Substitutions in a nanobody against a Corynebacterium MGMT family protein

The target is an MGMT family protein from Corynebacterium: MPVIEQVLDFVDRIPAGQVATYGEIGHAVGCSARQVGRIMRDHGHQTNWWRVVRADGTSTVAEKARPHWITDGLPLTEKGVDLRRI

The starting nanobody, numbered sequentially rather than by an antibody scheme, is: QVQLVESGGGLVQPGGSLRLSCAASGRPVFSDSNYKIAWFRQAPGQGLEAVATIFNKAGLTYYADSVKGRFTISRDNSKNTLYLQMNSLRAEDTAVYYCAALSTDDTWDTYWGQGTLVTVSS

Predicted complex (target, then binder):
């Protein structure tokens, strides 16, 4: 399976109430966190994109993501997802 | 282009019922598989809470634990209207209630209503 397809498939399998970091996805599929970021930017728009966060729980698209984080039941801080409480 | 307008809020005694409506103009967002449809609420001094959600693509409905068995989300796609039936109301249900159509594609617009106040007071 091409690495792009592996990343998108991984992201779409993240269940509600969970998130993954770019680094965690990269480790699981065998590519760098930077490659995951490029793949998500270029190809990830129709995936569970709000479930992918930075290592500190923040997101470059936090404004759009936050309602989805709420409907997913994720624990939140003012800046993003509270990774210590998952 | 798309506008969401809530109605049906007001003052009600504990144990009472209200039915909220959310009329959508423009595109039929409440039946569009690219959207999640939800009622949110925000009590004074508190964060936004998801009350009830319809996942259009999967056809699933979820409720916050605090409202299960008391609230029912529904829709009438022929009228492009979303509903929230609220029964057995409690003081802690007091909030501004918002309807929303949340795009699952991050390049599409998300739509919010302006809110309707529900006050539950004896």
């Amino acid at each position: 399976m091409p690495v792009i397809e592996q990343v998108l498939d991984f992201v779409d399998r993240i269940p509600a109430g969970q998130v993954a970091t770019y680094g965690e996805i990269g480790h699981a599929v065998g590519c760098s966190a930077r490659q995951v970021g490029r793949i998500m930017r270029d190809h990830g728009h129709q995936t569970n994109w709000w479930r992918v966060v930075r290592a500190d729980g923040t997101s470059t698209v936090a404004e759009k993501a936050r309602p989805h984080w709420i409907t997913d039941g994720l624990p939140l801080t003012e800046k993003g997802v509270d990774l210590r409480r998952i | 282009q798309v506008q969401l307008v809530e109605s049906g809020g007001g003052l009600v005694q504990p144990g009472g019922s209200l039915r909220l409506s959310c009329a959508a103009s423009g595109r039929p967002v409440f039946s569009d598989s690219n959207y999640k449809i939800a009622w949110f609420r925000q009590a004074p001094g508190q964060g936004l809470e998801a009350v009830a959600t319809i996942f259009n693509k999967a056809g699933l409905t979820y409720y916050a634990d605090s409202v299960k068995g008391r609230f029912t989300i529904s829709r009438d796609n022929s009228k492009n209207t979303l509903y929230l039936q609220m029964n057995s109301l409690r003081a802690e249900d007091t909030a501004v209630y918002y309807c929303a159509a949340l795009s699952t594609d991050d390049t599409w617009d998300t739509y919010w209503g302006q809110g309707t106040l529900v006050t539950v007071s004896s």

All structures, and all judgments of whether binding rises, falls or holds, are computed rather than measured.

The first mutant carries T107Y in the binder's CDR3 loop, where the threonine rests against the target's H45. Once this variant is adopted, the binder is predicted to hold the target more loosely than the starting design does. No reliable bound structure emerges, so it is only an inference that the tyrosine ring is too bulky here.

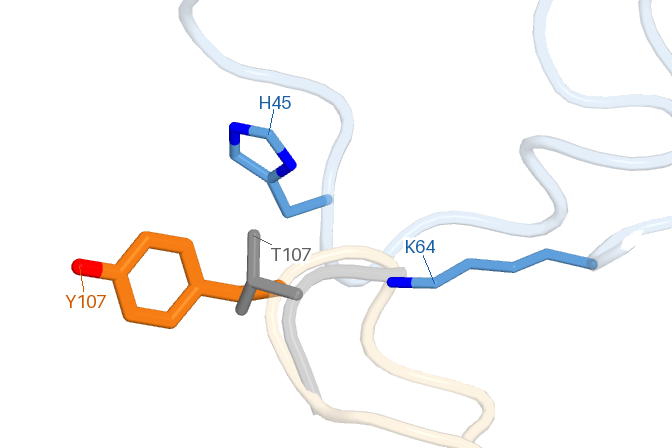
T107Y is shown with target residues H45 and K64, with the old side chain in gray, the new one in orange and the target's residues in blue. These views use one predicted model apiece and draw its polar contacts as dashes; a bond that most other predictions lack is treated as absent in the text.

D105S, also made in the starting design, replaces a CDR3 aspartate that lies against the target's H45 and Q46 and hydrogen-bonds to Q46. Once it is introduced, the nanobody is expected to become a far weaker binder. Its placement on the target is uncertain, but serine may lack the reach or charge that suits this target loop.

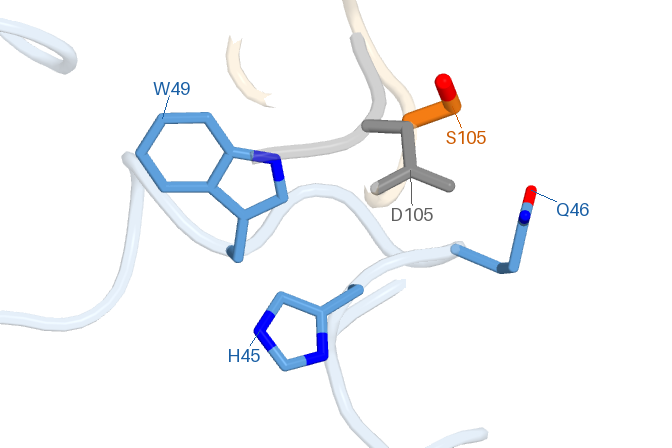
D105S is shown with target residues H45, Q46 and W49.

T104F alters a CDR3 threonine that touches the target's W50 and forms a backbone hydrogen bond with W49. Where this substitution is made, predicted affinity slips. The phenylalanine's contacts cannot be assigned with confidence, though a large ring could be hard to fit beside two tryptophans.

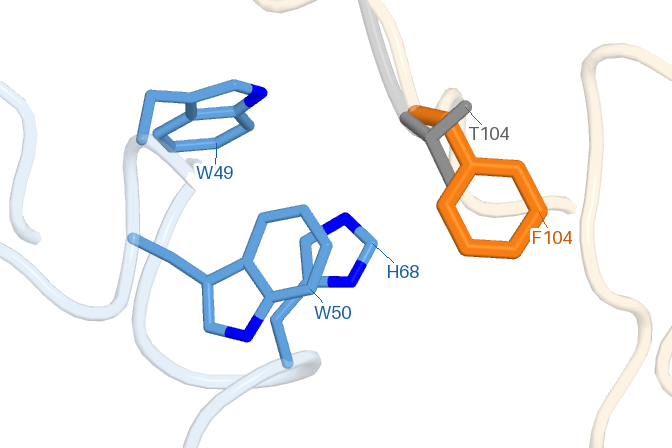
T104F is shown with target residues W49, W50 and H68.

S103N changes the neighboring CDR3 serine, which has a backbone hydrogen bond to the target's H68. The computed effect, judged against the starting design, is a large reduction in binding. There is no dependable structure to explain it. Since the original contact uses the backbone, the small side chain may matter mainly for the shape of the loop.

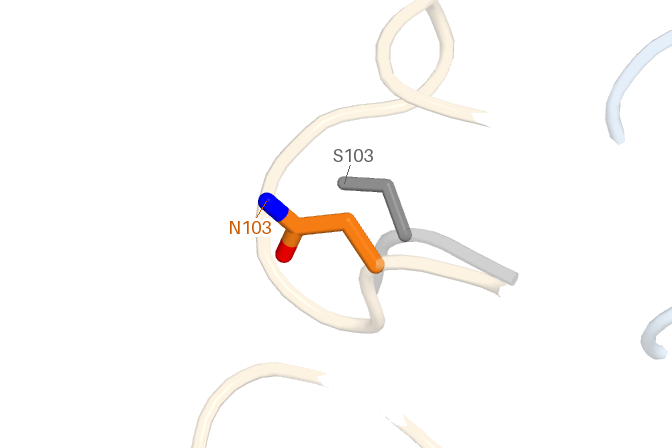
S103N is shown with no target residue close enough to be drawn.

T104W puts tryptophan in place of the threonine that meets the target's W49 and W50. Modelled affinity following this substitution decreases sharply, and the complex has no well-defined arrangement. Both aromatic replacements lose, the larger by more, which suggests that space at this position is limited.

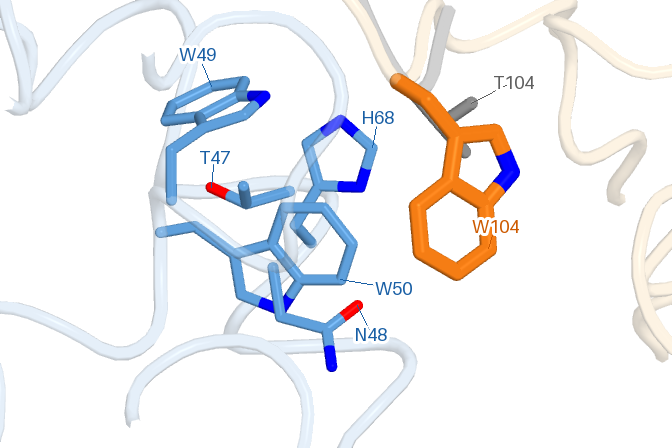
T104W is shown with target residues T47, N48, W49, W50 and H68.

T107P replaces the threonine beside the target's H45 with proline. With this variant, the binder is predicted to bind far more loosely, and its position on the target is unresolved. Proline restricts the backbone and removes an amide hydrogen, so it may distort CDR3.

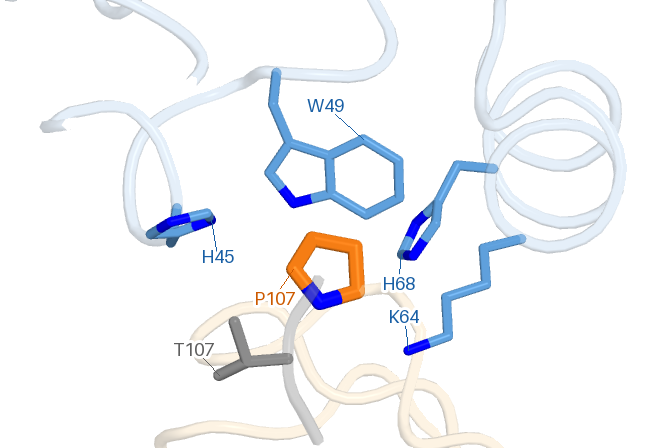
T107P is laid onto the earlier design's pose, with target residues H45, W49, K64 and H68.

D106M changes a CDR3 aspartate that lies against the target's H45 and W49. Its backbone hydrogen-bonds to the target's K64 and to the backbone of H45, and its side chain also bonds to H45. Once D106M is introduced, the nanobody becomes a far tighter binder in the prediction, making this the best design so far. Methionine keeps the backbone bonds and the packing, gives up the side-chain bond and reaches the target's V61, while the binder's D105 loses contact with H45. A plausible reason for the gain is that a charged group no longer has to shed water to sit against the target's W49. This mutant alone cannot show whether touching V61 adds anything.

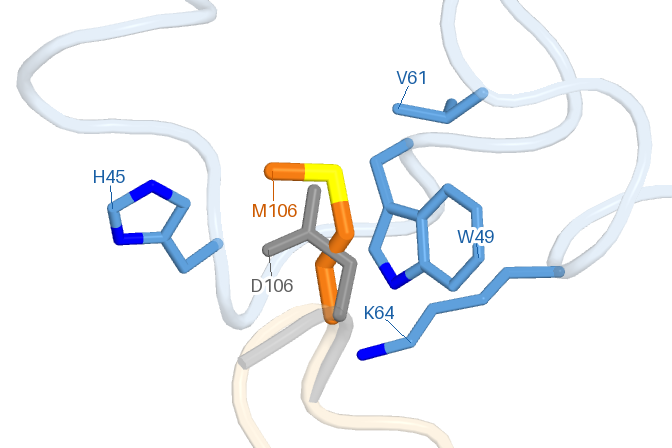
D106M is shown with target residues H45, W49, V61 and K64.

M106S exchanges that methionine, which touches the target's H45, W49 and V61, for serine. Predicted binding by this variant resembles that of the best design so far, and methionine stays. Serine retains the backbone bonds and the W49 contact and hydrogen-bonds to H45, but does not reach V61. That two such different neutral residues do about equally well suggests that the earlier gain comes mostly from removing the aspartate.

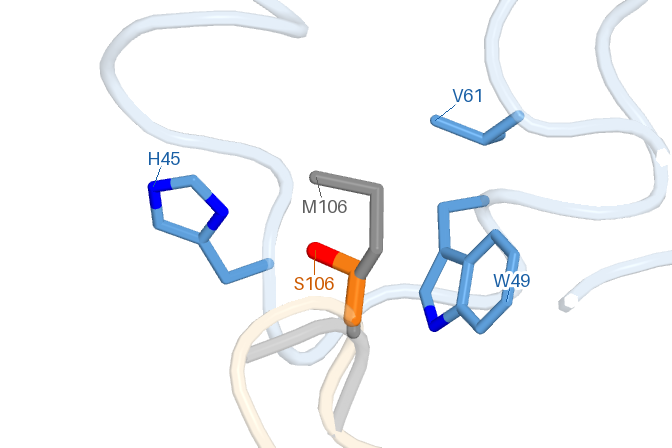
M106S is shown with target residues H45, W49 and V61.

W108D replaces a CDR3 tryptophan whose only contact with the target is a backbone hydrogen bond to K64. Where this substitution is made, computed affinity climbs, and D108 is carried forward with M106. The aspartate makes the same backbone bond and nothing more, so the contacts do not explain the gain. Longer-range attraction to the target's positively charged K64 is one possibility.

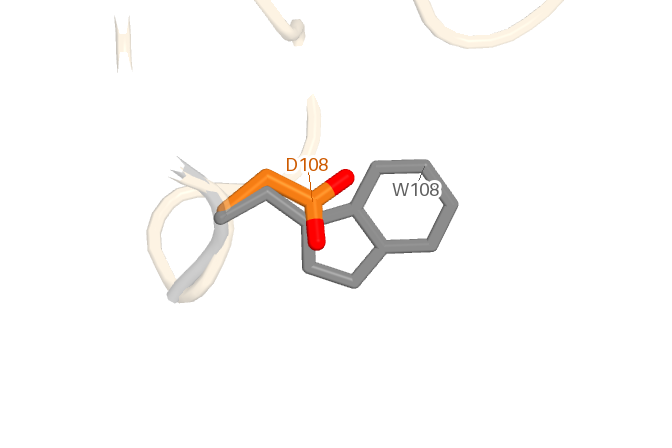
W108D is shown with no target residue close enough to be drawn.

K36S alters CDR1, where the lysine lies along the target's H68 and hydrogen-bonds to both H68 and T71. The predicted effect, judged against the best design so far, is a large reduction in binding. Serine makes no lasting contact with the target, probably because it is too short to reach the helix that carries these residues.

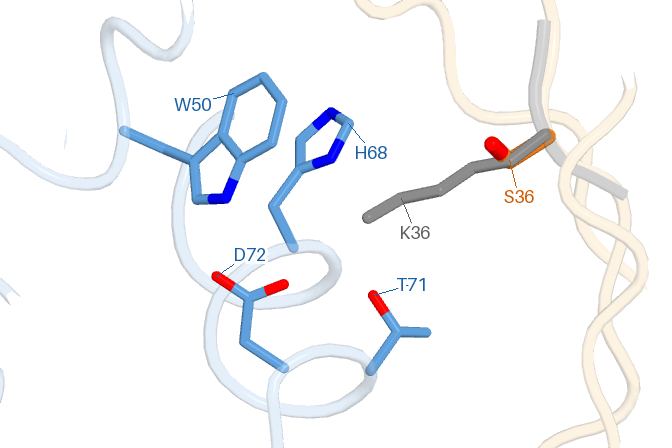
K36S is shown with target residues W50, H68, T71 and D72.

T107I swaps the threonine against the target's H45 for isoleucine, which branches in the same way. Expected affinity following this substitution decreases. Isoleucine still touches H45, so no lost contact accounts for the result. Taken with tyrosine and proline, it suggests that threonine's combination of small size and polarity suits this part of the loop.

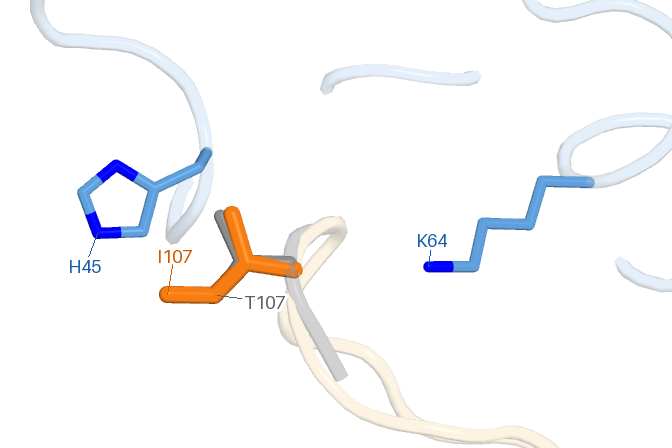
T107I is shown with target residues H45 and K64.

K36R puts arginine in place of the lysine that bonds to the target's H68 and T71. Once this variant is adopted, the binder is modelled as holding the target more loosely. Arginine keeps those hydrogen bonds, touches the target's W50 and forms a salt bridge with D72, but it also comes close to the target's positively charged R51. Repulsion there may outweigh the additions, a reminder that extra contacts need not make a better design.

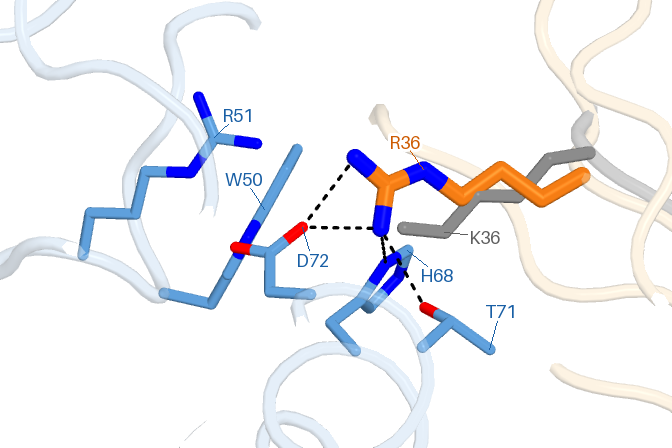
K36R is shown with target residues W50, R51, H68, T71 and D72.

D105T changes the aspartate that, in the best design so far, touches and hydrogen-bonds to the target's Q46. Once it is introduced, the nanobody is predicted to become a much weaker binder. Threonine only grazes the target's H45, Q46, W49 and K64, so it appears unable to reproduce the aspartate's hold on Q46.

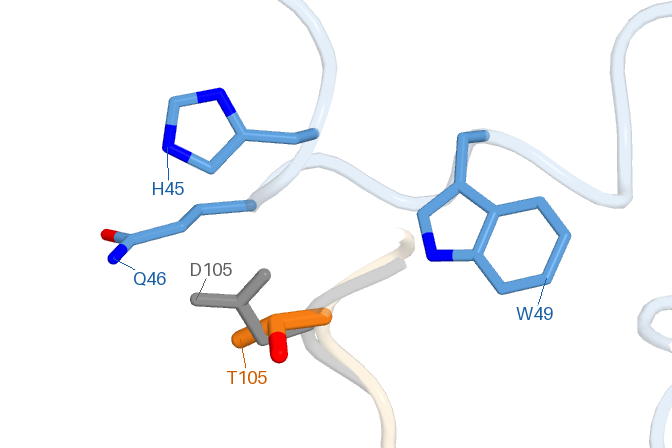
D105T is shown with target residues H45, Q46 and W49.

D105S now returns alongside M106 and D108, again replacing the aspartate that pairs with the target's Q46. Computed binding by this variant trails far behind that of the best design so far. Serine does hydrogen-bond to Q46, but no longer packs against it. A hydrogen bond alone therefore seems insufficient, and the carboxylate's shape or charge probably matters as well.

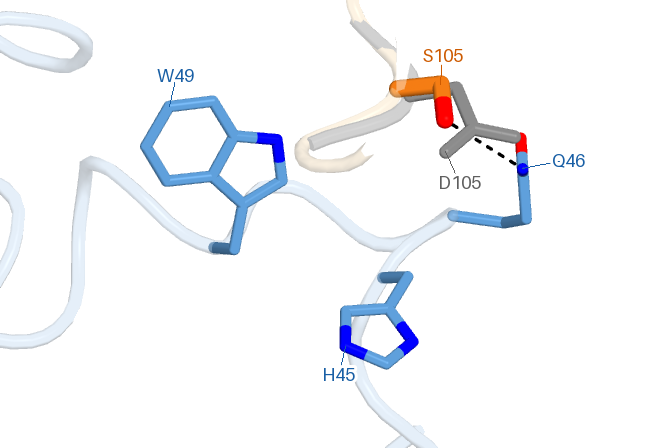
D105S is shown with target residues H45, Q46 and W49.

S103Y replaces the serine whose backbone bonds to the target's H68. Where this substitution is made, predicted affinity falls steeply. Tyrosine merely brushes H68, the backbone bond is gone, and the binder's K36 also stops packing against that histidine. As with asparagine, a larger side chain may push the loop out of position.

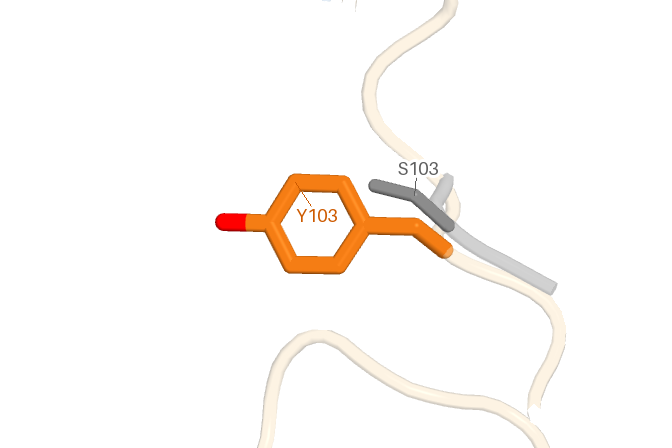
S103Y is shown with no target residue close enough to be drawn.

D105F puts phenylalanine in place of the aspartate bonded to the target's Q46. The modelled effect on binding is a large reduction. The ring rests against Q46 but offers no hydrogen bond, the reverse of serine's situation. Of the residues tried here, only aspartate supplies both interactions, which may be why it is preferred.

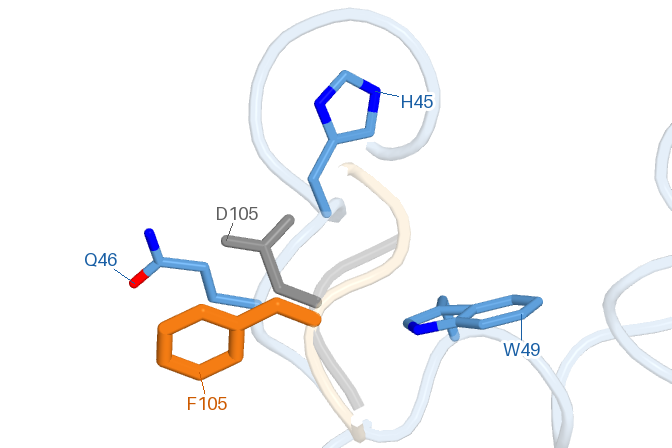
D105F is shown with target residues H45, Q46 and W49.

L102N changes a CDR3 leucine that sits against P67 in the target's helix. Affinity following this substitution is predicted to decrease greatly. No trustworthy bound arrangement is found, but a polar amide is likely a poor partner for the nonpolar proline ring.

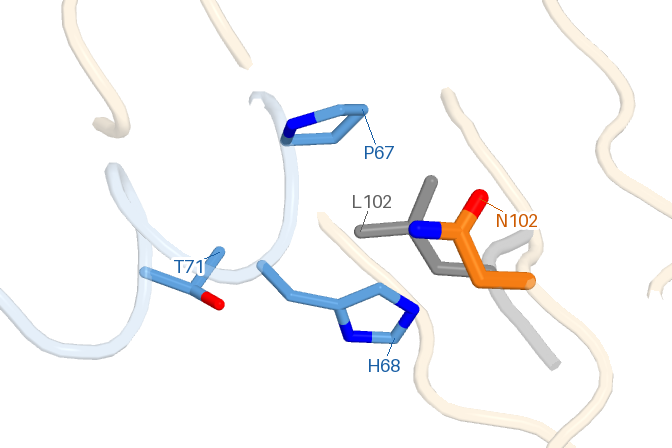
L102N is laid onto the earlier design's pose, with target residues P67, H68 and T71.

L102Y exchanges the same leucine on the target's P67 for tyrosine. Once this variant is adopted, the binder is expected to bind more tightly, and Y102 joins M106 and D108 in the best design so far. Tyrosine covers the target's P67, H68 and T71. The binder's K36 loses its hydrogen bond to T71, and its framework residue A50 loses contact with the target's I70, but the broader packing along the helix appears to more than compensate.

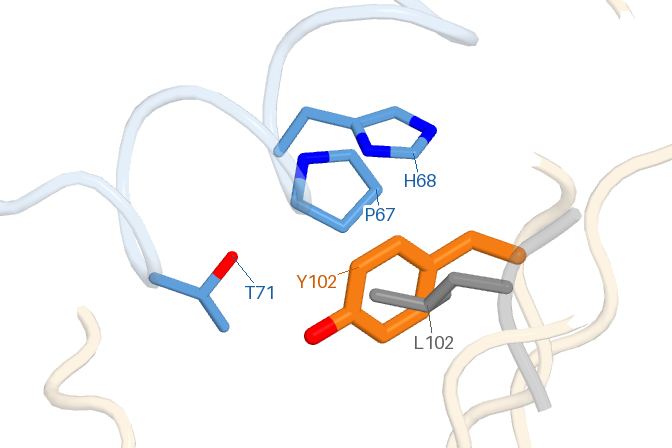
L102Y is shown with target residues P67, H68 and T71.

Y102F removes the hydroxyl from the tyrosine lying across the target's P67, H68 and T71. Once it is introduced, the nanobody is predicted to be neither an appreciably tighter nor a weaker binder, and tyrosine is kept. Phenylalanine touches the same residues, which points to the aromatic ring as the useful feature.

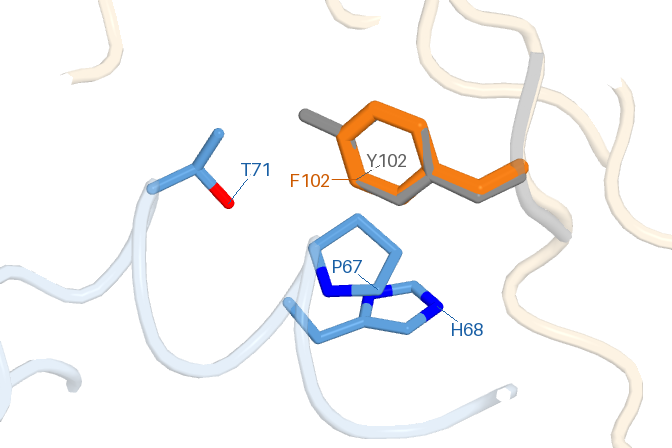
Y102F is shown with target residues P67, H68 and T71.

The best design overall combines L102Y, D106M and W108D. It is predicted to bind far better than the starting design, and its interface is modelled with confidence.

Its sequence is: QVQLVESGGGLVQPGGSLRLSCAASGRPVFSDSNYKIAWFRQAPGQGLEAVATIFNKAGLTYYADSVKGRFTISRDNSKNTLYLQMNSLRAEDTAVYYCAAYSTDMTDDTYWGQGTLVTVSS

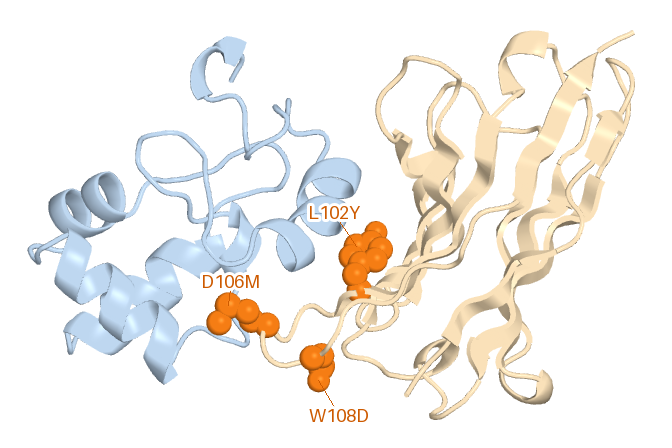
The final complex is shown with the target in pale blue, the binder in pale orange and the side chains that differ from the start as orange spheres.

The predictions favor a binder that engages both the target's helix from K64 to T71 and its stretch from H45 to W50. On the helix, they favor an aromatic ring at binder position 102, either tyrosine or phenylalanine, and a lysine at 36 to reach the target's H68. The binder's framework residues F40, L48, A50 and W112 add packing around the target's P67, I70 and T71, although no mutant tests them. Along the other stretch, the predictions favor aspartate at binder position 105 to pair with the target's Q46, and an uncharged residue at 106, where methionine and serine do about equally well. Aspartate is preferred to tryptophan at 108, for reasons the contacts leave open.

Much of CDR3 holds the target through backbone hydrogen bonds, and the predictions favor keeping the binder's small polar S103, T104 and T107 within that loop. The changes to avoid in the binder are larger side chains at those positions, proline at 107, a small polar residue such as asparagine at 102, replacement of D105, aspartate at 106, and either shortening K36 or exchanging it for an arginine that approaches the target's R51.